# Mutating an antibody Fv against a CbtA family toxin

A lone lysine supplies the only positive charge in this site on a CbtA family toxin from Enterobacteriaceae. The rest of the mostly helical surface mixes acidic side chains with hydrophobic patches. The binder was an antibody Fv. All complexes described here were modelled, and their binding outcomes are predictions rather than measurements.

Target: MTEEQHHWQTVAGVLLSRHYGLTLNDTDLCEEVCVITMQEAGLRPYEAINDLAEKFDLERIDVNDYQQLSPPISLAHELRVLRELASH

Starting Fv: VH: EVQLVQSGPEVKKPGASIKVSCRASGYNFLKYLITWVRQAPGQGLEWMGWILPSSGIANSAQKFQGRVTMTTDTSTSTAYMEVRSLRSDDTAVYYCARASVRPGSFFNFEYWGQGTLVTVSS VL: DIVMTQSPLSLPVTLGQPASISCRSSRGRGRLRRSPTLNWFQQRPGQSPRRLIHNVSKRSSGVPDRFSGSGSRTDFTLKISRVEAEDVGVYYCMQSSPLLVTFGQGTKVEIK

The predicted pose of the binder on its target:
């Protein structure tokens, strides 16, 4: 994988952990070929996580709204992760 | 709307190679995998591999590694699959199909080409 | 490697009666890792395969509601509630992952 693809995978891992309490190894996102095909096709990390959440009816662990089903994450959640990674 | 149109039938001798084409239309060719599946006469479906047109990255089933090459021409939205060192048991109908890259959702093969009969005979 | 085993391989049916096809994966999938993408295809004589069911139970566009899919882990079922003449053909289950796509052997459905 390229540096850009490793970065994509890292962001996906943070989103999985933060919002759903899962790791890359709990999903196909641990597989290099998955990361490569998704990134090359222009899919963003948060979109990939939303796809998994929809397929498996994953519940957000970071929301306290008892009347809400687990809402999807957004580009804003991803951009926050990007800022955090850049600041070290 | 989405269409996959394959090249016509061919007859080959053992030891030759065959290159089957699959022209895609009605969608963004760069955003989906093209997969290849074959079916020998009277037999079931057998997956051969896939290619991502945007990058040219491909993956073949273990049985075909070393004999199969998948390529694309993005300027014509056409995928190609070549089988080298043909044997009589490579006689089959070869299909292309579109597959999603999205996680959790599918290589679900919603759209198929019409198939290309390749006959290998001595 | 994953083997998809269909049963029965030949299914003669009476028009208007139900039909059931089973598909078993030789390997169960973990929680989300290599998530099971179980699909069902119909191939009418002389035609390309047509997707009927994706993601275990989701009916594809234009597929009649007499077709339904169910199952989990390693055991999956396609049901036709009332067989019609146009349902003749071979039915395949398929499990996929980024590295591997595997079809079952096929079940030939024909009117007796």

H: and L: mark the binder's heavy and light chains, and unprefixed residues belong to the target. Numbering runs sequentially along each chain. Each design was built on the best design so far.

## 1. CDR-L1

L:Ser35, which rested against Phe56, was mutated to Met. The binder's predicted hold on the target loosened, and the starting design was kept. No reliable pose emerged, leaving the cause unclear.

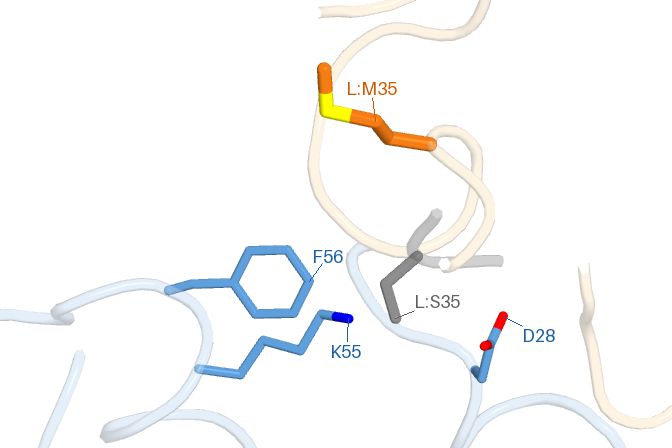
L:Ser35 to Met, overlaid on the earlier pose near Asp28, Lys55 and Phe56, with the old side chain gray, the new one orange and the target blue. Each close-up shows one of several predicted models, with close polar atoms joined by dashes; only those that persist from model to model count as bonds in the text.

## 2. CDR-H1, H3 and L1

This design combined H:Lys31 to Tyr, H:Pro103 to Phe and L:Arg31 to Phe. The lysine had grazed Ala41, the arginine had grazed Phe56, and the proline had packed against Met38, Ala48, Asp51 and Leu52.

The variant was predicted to perform on par with the start and was dropped. H:Tyr31 settled on Ala41, L:Phe31 stayed peripheral, and H:Phe103 exchanged Ala48 for Asp28 and Leu29. The larger ring may simply have traded one fit for another.

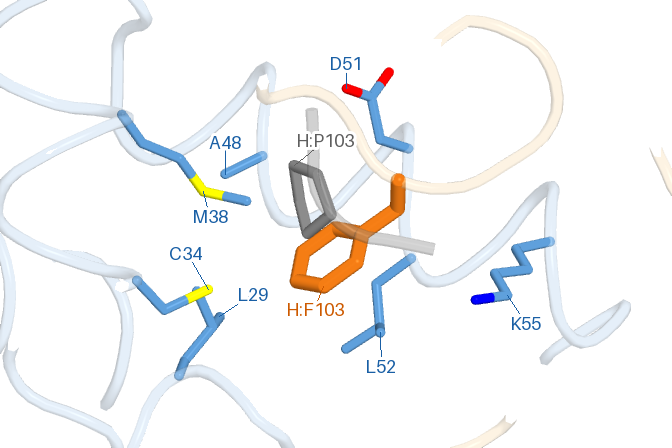
H:Pro103 to Phe among Leu29, Met38, Ala48, Asp51 and Leu52.

## 3. CDR-H1, H3 and L3

H:Lys31 to Tyr and H:Pro103 to Phe were joined by L:Pro98 to Phe, replacing a proline that lay against Asp28 and Cys34.

Relative to the start, the computed association was essentially unaltered, and nothing was retained. L:Phe98 covered Val33 and Cys34, while H:Phe103 also reached Cys34 and made a backbone hydrogen bond to Asp51. CDR-L1 lost its hydrogen bonds to Asp26 and Asp28, possibly cancelling these gains.

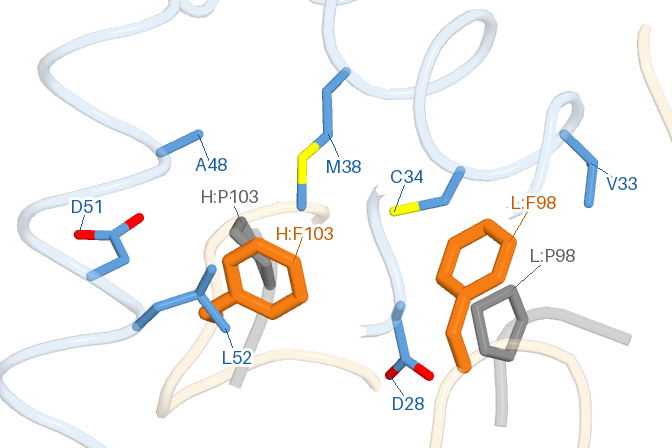
H:Pro103 to Phe and L:Pro98 to Phe near Val33, Cys34, Met38 and Leu52.

## 4. CDR-H3

H:Pro103 to Phe was paired with H:Gly104 to Ala, where the glycine had brushed Lys55. Computed binding was about the same, so the start remained the reference. The ring again spread toward Asp28, Leu29 and Cys34 while leaving Ala48, and the alanine only skimmed Asp51, Glu54 and Lys55.

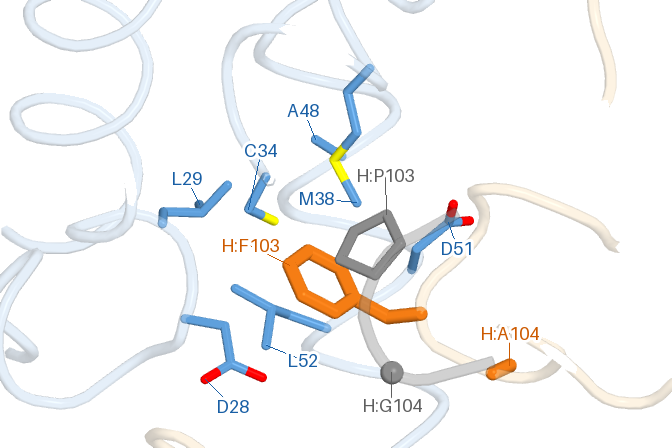
H:Pro103 to Phe and H:Gly104 to Ala near Leu29, Met38, Asp51 and Leu52.

## 5. CDR-H2

H:Ser55, which leaned on Glu40, became Gly. The modelled hold tightened, making this the best design so far.

The glycine scarcely met Glu40, but H:Val101 in CDR-H3 gained packing against Thr37 and Met38. Removing the side chain and freeing the backbone may have let the heavy chain sit better on this helix.

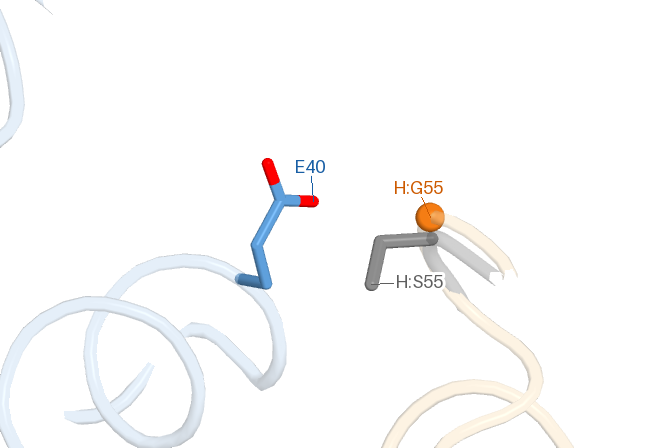
H:Ser55 to Gly beside Glu40.

## 6. CDR-H3 and L3

H:Phe106, with no lasting target contact, became Asp, and L:Pro98, then touching Cys34, became Phe. The variant was predicted to outperform the best design so far, and both mutations were carried forward.

L:Phe98 spanned Cys34, Thr37 and Met38, a largely nonpolar patch suited to a ring, while H:Val101 left Met38. H:Asp106 had no steady partner, though L:Thr37 now met Lys55. Neither mutation was isolated, and L:Phe98 had brought no net gain in design 3.

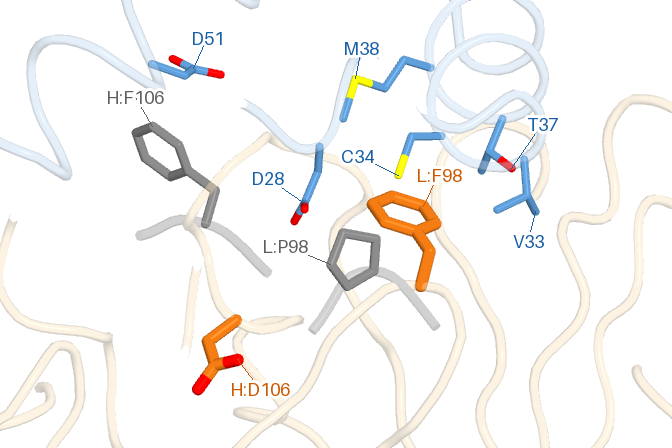
L:Pro98 to Phe and H:Phe106 to Asp, with Cys34, Thr37, Met38 and Asp51.

## 7. CDR-H2 and H3

The mutations were H:Ser54 to Gly, H:Arg102 to Leu and H:Gly104 to His. The serine had hydrogen-bonded to Glu40, the arginine had lain on Leu43 and formed a salt bridge with Asp51, and the glycine had brushed Lys55.

Relative to design 6, the predicted association weakened sharply, and the set was discarded. H:His104 hydrogen-bonded to the backbone of Asp51 and Lys55, but the serine's bonds and the salt bridge vanished. H:Pro103 also left Met38, Ala48 and Asp51. These losses probably outweighed the new bonds.

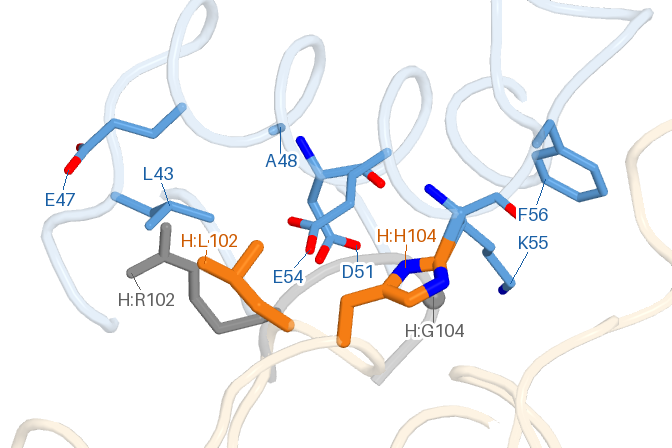
H:Arg102 to Leu and H:Gly104 to His near Leu43, Asp51, Glu54 and Lys55.

## 8. CDR-H3

H:Ser105, which had no stable target contact, became Leu. Computed binding was far weaker, and design 6 stayed. The leucine found no partner either, and H:Lys31 even gained a hydrogen bond to the Ala41 backbone. The contacts did not explain the loss, though loop shape may depend on this small polar residue.

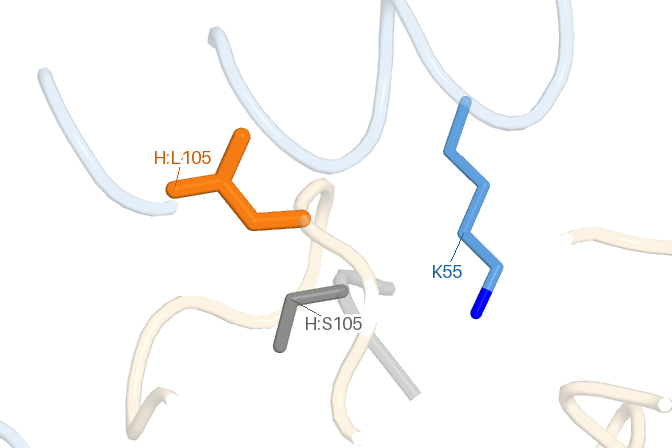
H:Ser105 to Leu, shown with Lys55.

## 9. CDR-H2 and H3

This design combined H:Gly55 to Arg, H:Val101 to Leu and H:Arg102 to Tyr. The original residues had, respectively, grazed Glu40, covered Thr37 and Ala41, and engaged Leu43 and Asp51.

The predicted hold loosened greatly, and design 6 was kept. No trustworthy pose was obtained. Tyrosine cannot form the Asp51 salt bridge, but added bulk at the other positions could also have been responsible.

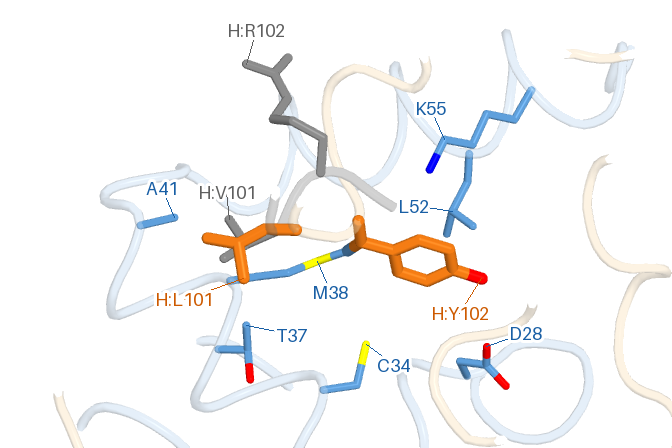
H:Arg102 to Tyr and H:Val101 to Leu, with Thr37, Met38, Ala41 and Leu52.

## 10. CDR-H1 and L1

H:Lys31 to Tyr came with L:Arg31 to Phe and L:Leu38 to Pro. The lysine had rested on Ala41, the arginine had skimmed Asn25 and Asp26, and the leucine had no regular contact.

The variant was predicted to perform better than design 6 and replaced it. H:Tyr31 kept Ala41, L:Phe31 packed against Leu22 and Asp26, and L:Pro38 stayed off the target. Both aromatics had appeared in design 2 without net benefit, so the proline or the changed background may have mattered, perhaps by positioning the ring on hydrophobic Leu22.

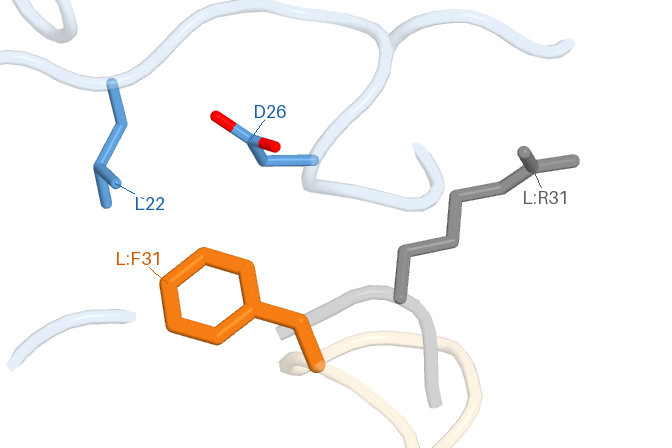
L:Arg31 to Phe beside Leu22 and Asp26, with the old binder overlaid on the new pose.

## 11. CDR-H1 and H2

H:Tyr31, on Ala41, reverted to Lys. H:Ser54, hydrogen-bonded to Glu40, became Lys, and H:Ile57, on Ile36 and Glu40, became Val.

The modelled association was little altered, so design 10 remained. H:Lys31 and H:Lys54 hydrogen-bonded to the backbone of Ala41 and Glu40, respectively, and H:Val57 covered Ile36 and Thr37. The replacements apparently did much the same work.

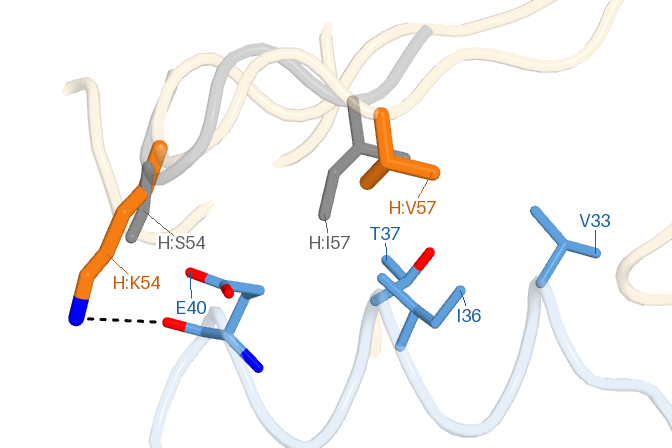
H:Ile57 to Val and H:Ser54 to Lys near Ile36, Thr37 and Glu40.

## 12. CDR-H1 and H3

H:Tyr31, on Ala41, became Asn, and H:Asp106, which by now formed a salt bridge with Lys55, became Ser. Computed binding was much weaker, and neither was kept.

The asparagine hardly reached Ala41, and the serine lost Lys55. Removing the charge opposite the site's only lysine was a plausible cause, though it could not be separated from the lost packing.

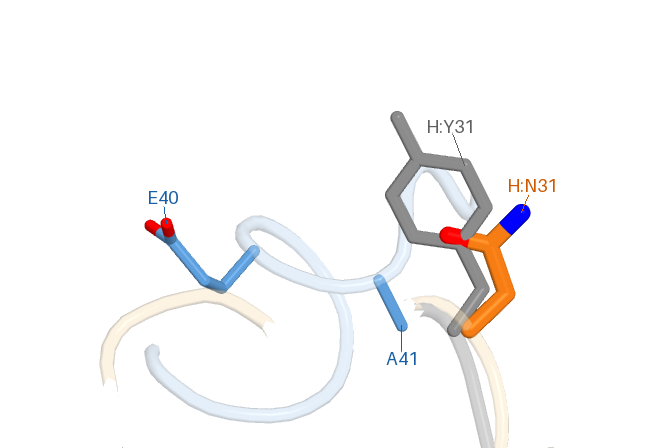
H:Tyr31 to Asn beside Glu40 and Ala41.

## 13. CDR-H3 and L1

H:Gly104, at the edge of Lys55, became Ala, and L:Ser35, now without a steady contact, became Met. The predicted hold was unchanged, leaving design 10 in place.

The alanine packed against Asp51 and Glu54, and the methionine grazed Phe56. H:Val101 left Thr37 and H:Pro103 left Ala48, perhaps offsetting the additions.

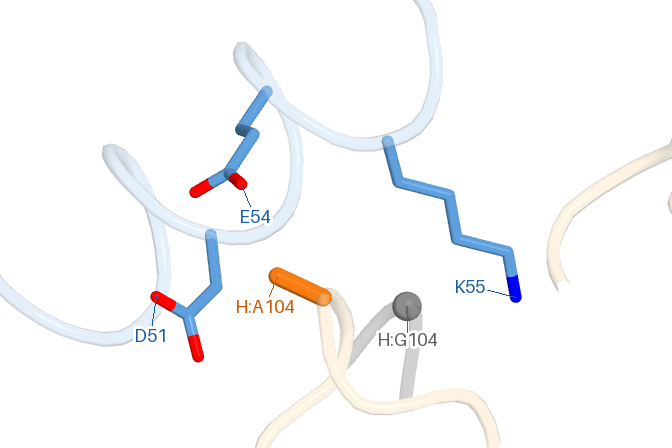
H:Gly104 to Ala beside Asp51, Glu54 and Lys55.

## 14. CDR-L1

L:Leu32, which packed against Asp26 and Phe56, became His. The variant was predicted to perform far worse than design 10 and was set aside.

The histidine held no stable contact, probably because its polar ring suited Phe56 poorly. The disturbance reached the heavy chain, where H:Trp50 left Val33, H:Pro103 left Ala48 and H:Ser54 lost its bond to the Glu40 backbone.

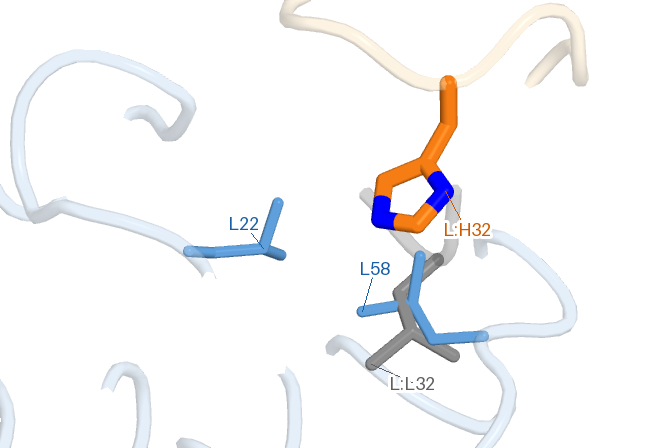
L:Leu32 to His with Leu22 and Leu58, the old binder overlaid on the new pose.

## 15. CDR-L1

L:Ser35, lacking a steady contact, was mutated to Met alone. Relative to design 10, the computed association barely changed, and serine was retained although methionine packed against Phe56. The contrast with design 1 suggested that tolerance here depended on the surrounding sequence.

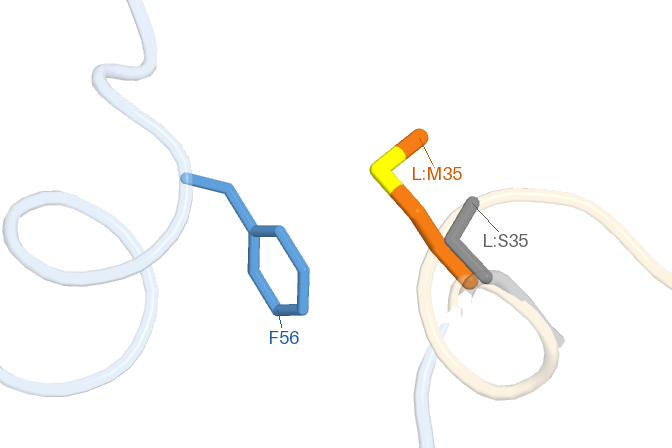
L:Ser35 to Met beside Phe56.

## 16. CDR-L1 and L3

L:Thr37, which packed against and hydrogen-bonded to Lys55, became Ile, and L:Leu99, on Val33, became Lys. Computed binding was far weaker, and both were rejected.

The isoleucine, lacking a hydroxyl, lost Lys55. The lysine only brushed Val33, and H:Trp50 left the target's Thr37. Each mutation appeared to mismatch its partner's polarity, and either could have caused the drop.

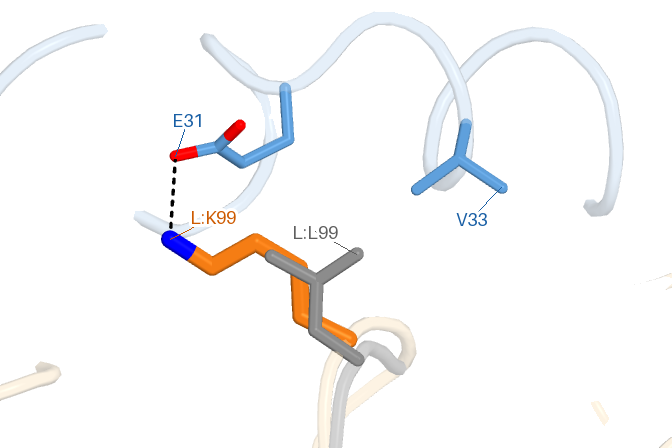
L:Leu99 to Lys near Glu31 and Val33.

## The best design

Design 10 was the best overall, with a confidently modelled interface and far better predicted binding than the start. It carried H:Tyr31, H:Gly55, H:Asp106, L:Phe31, L:Pro38 and L:Phe98.

Final Fv: VH: EVQLVQSGPEVKKPGASIKVSCRASGYNFLYYLITWVRQAPGQGLEWMGWILPSGGIANSAQKFQGRVTMTTDTSTSTAYMEVRSLRSDDTAVYYCARASVRPGSDFNFEYWGQGTLVTVSS VL: DIVMTQSPLSLPVTLGQPASISCRSSRGRGFLRRSPTPNWFQQRPGQSPRRLIHNVSKRSSGVPDRFSGSGSRTDFTLKISRVEAEDVGVYYCMQSSFLLVTFGQGTKVEIK

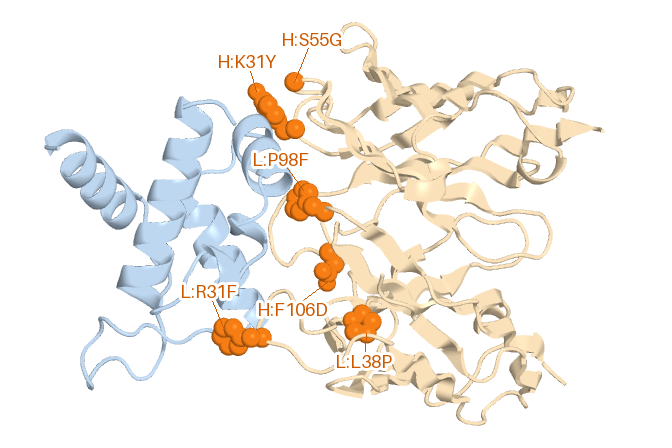
The final complex, with the target pale blue, the binder pale orange and side chains that differ from the start as orange spheres.

## What the target wants

The predictions favored nonpolar cover along the helix from Val33 to Ala41, supplied by H:Trp50, H:Leu52, H:Ile57, H:Val101, L:Phe98 and L:Leu99. H:Pro103 sufficed against Met38, Ala48 and Leu52, while L:Phe31 and L:Leu32 covered Leu22 and Phe56.

Around this packing, they favored matched polar partners: H:Arg102 for Asp51, L:Arg33 for Glu31, a hydrogen-bond donor at H:54 for Glu40, and H:Asp106 with the L:Thr37 hydroxyl for Lys55. Most of these assignments rested on modelled contacts or combined mutations.

Single mutations gave the clearest guidance, favoring glycine over serine at H:55, serine over leucine at H:105, and leucine over histidine at L:32. The predictions also argued against removing either CDR-H3 salt bridge or placing a charge against Val33. Designs with extra bulk at H:103, H:104 or L:35 brought no predicted gain, even when they added contacts.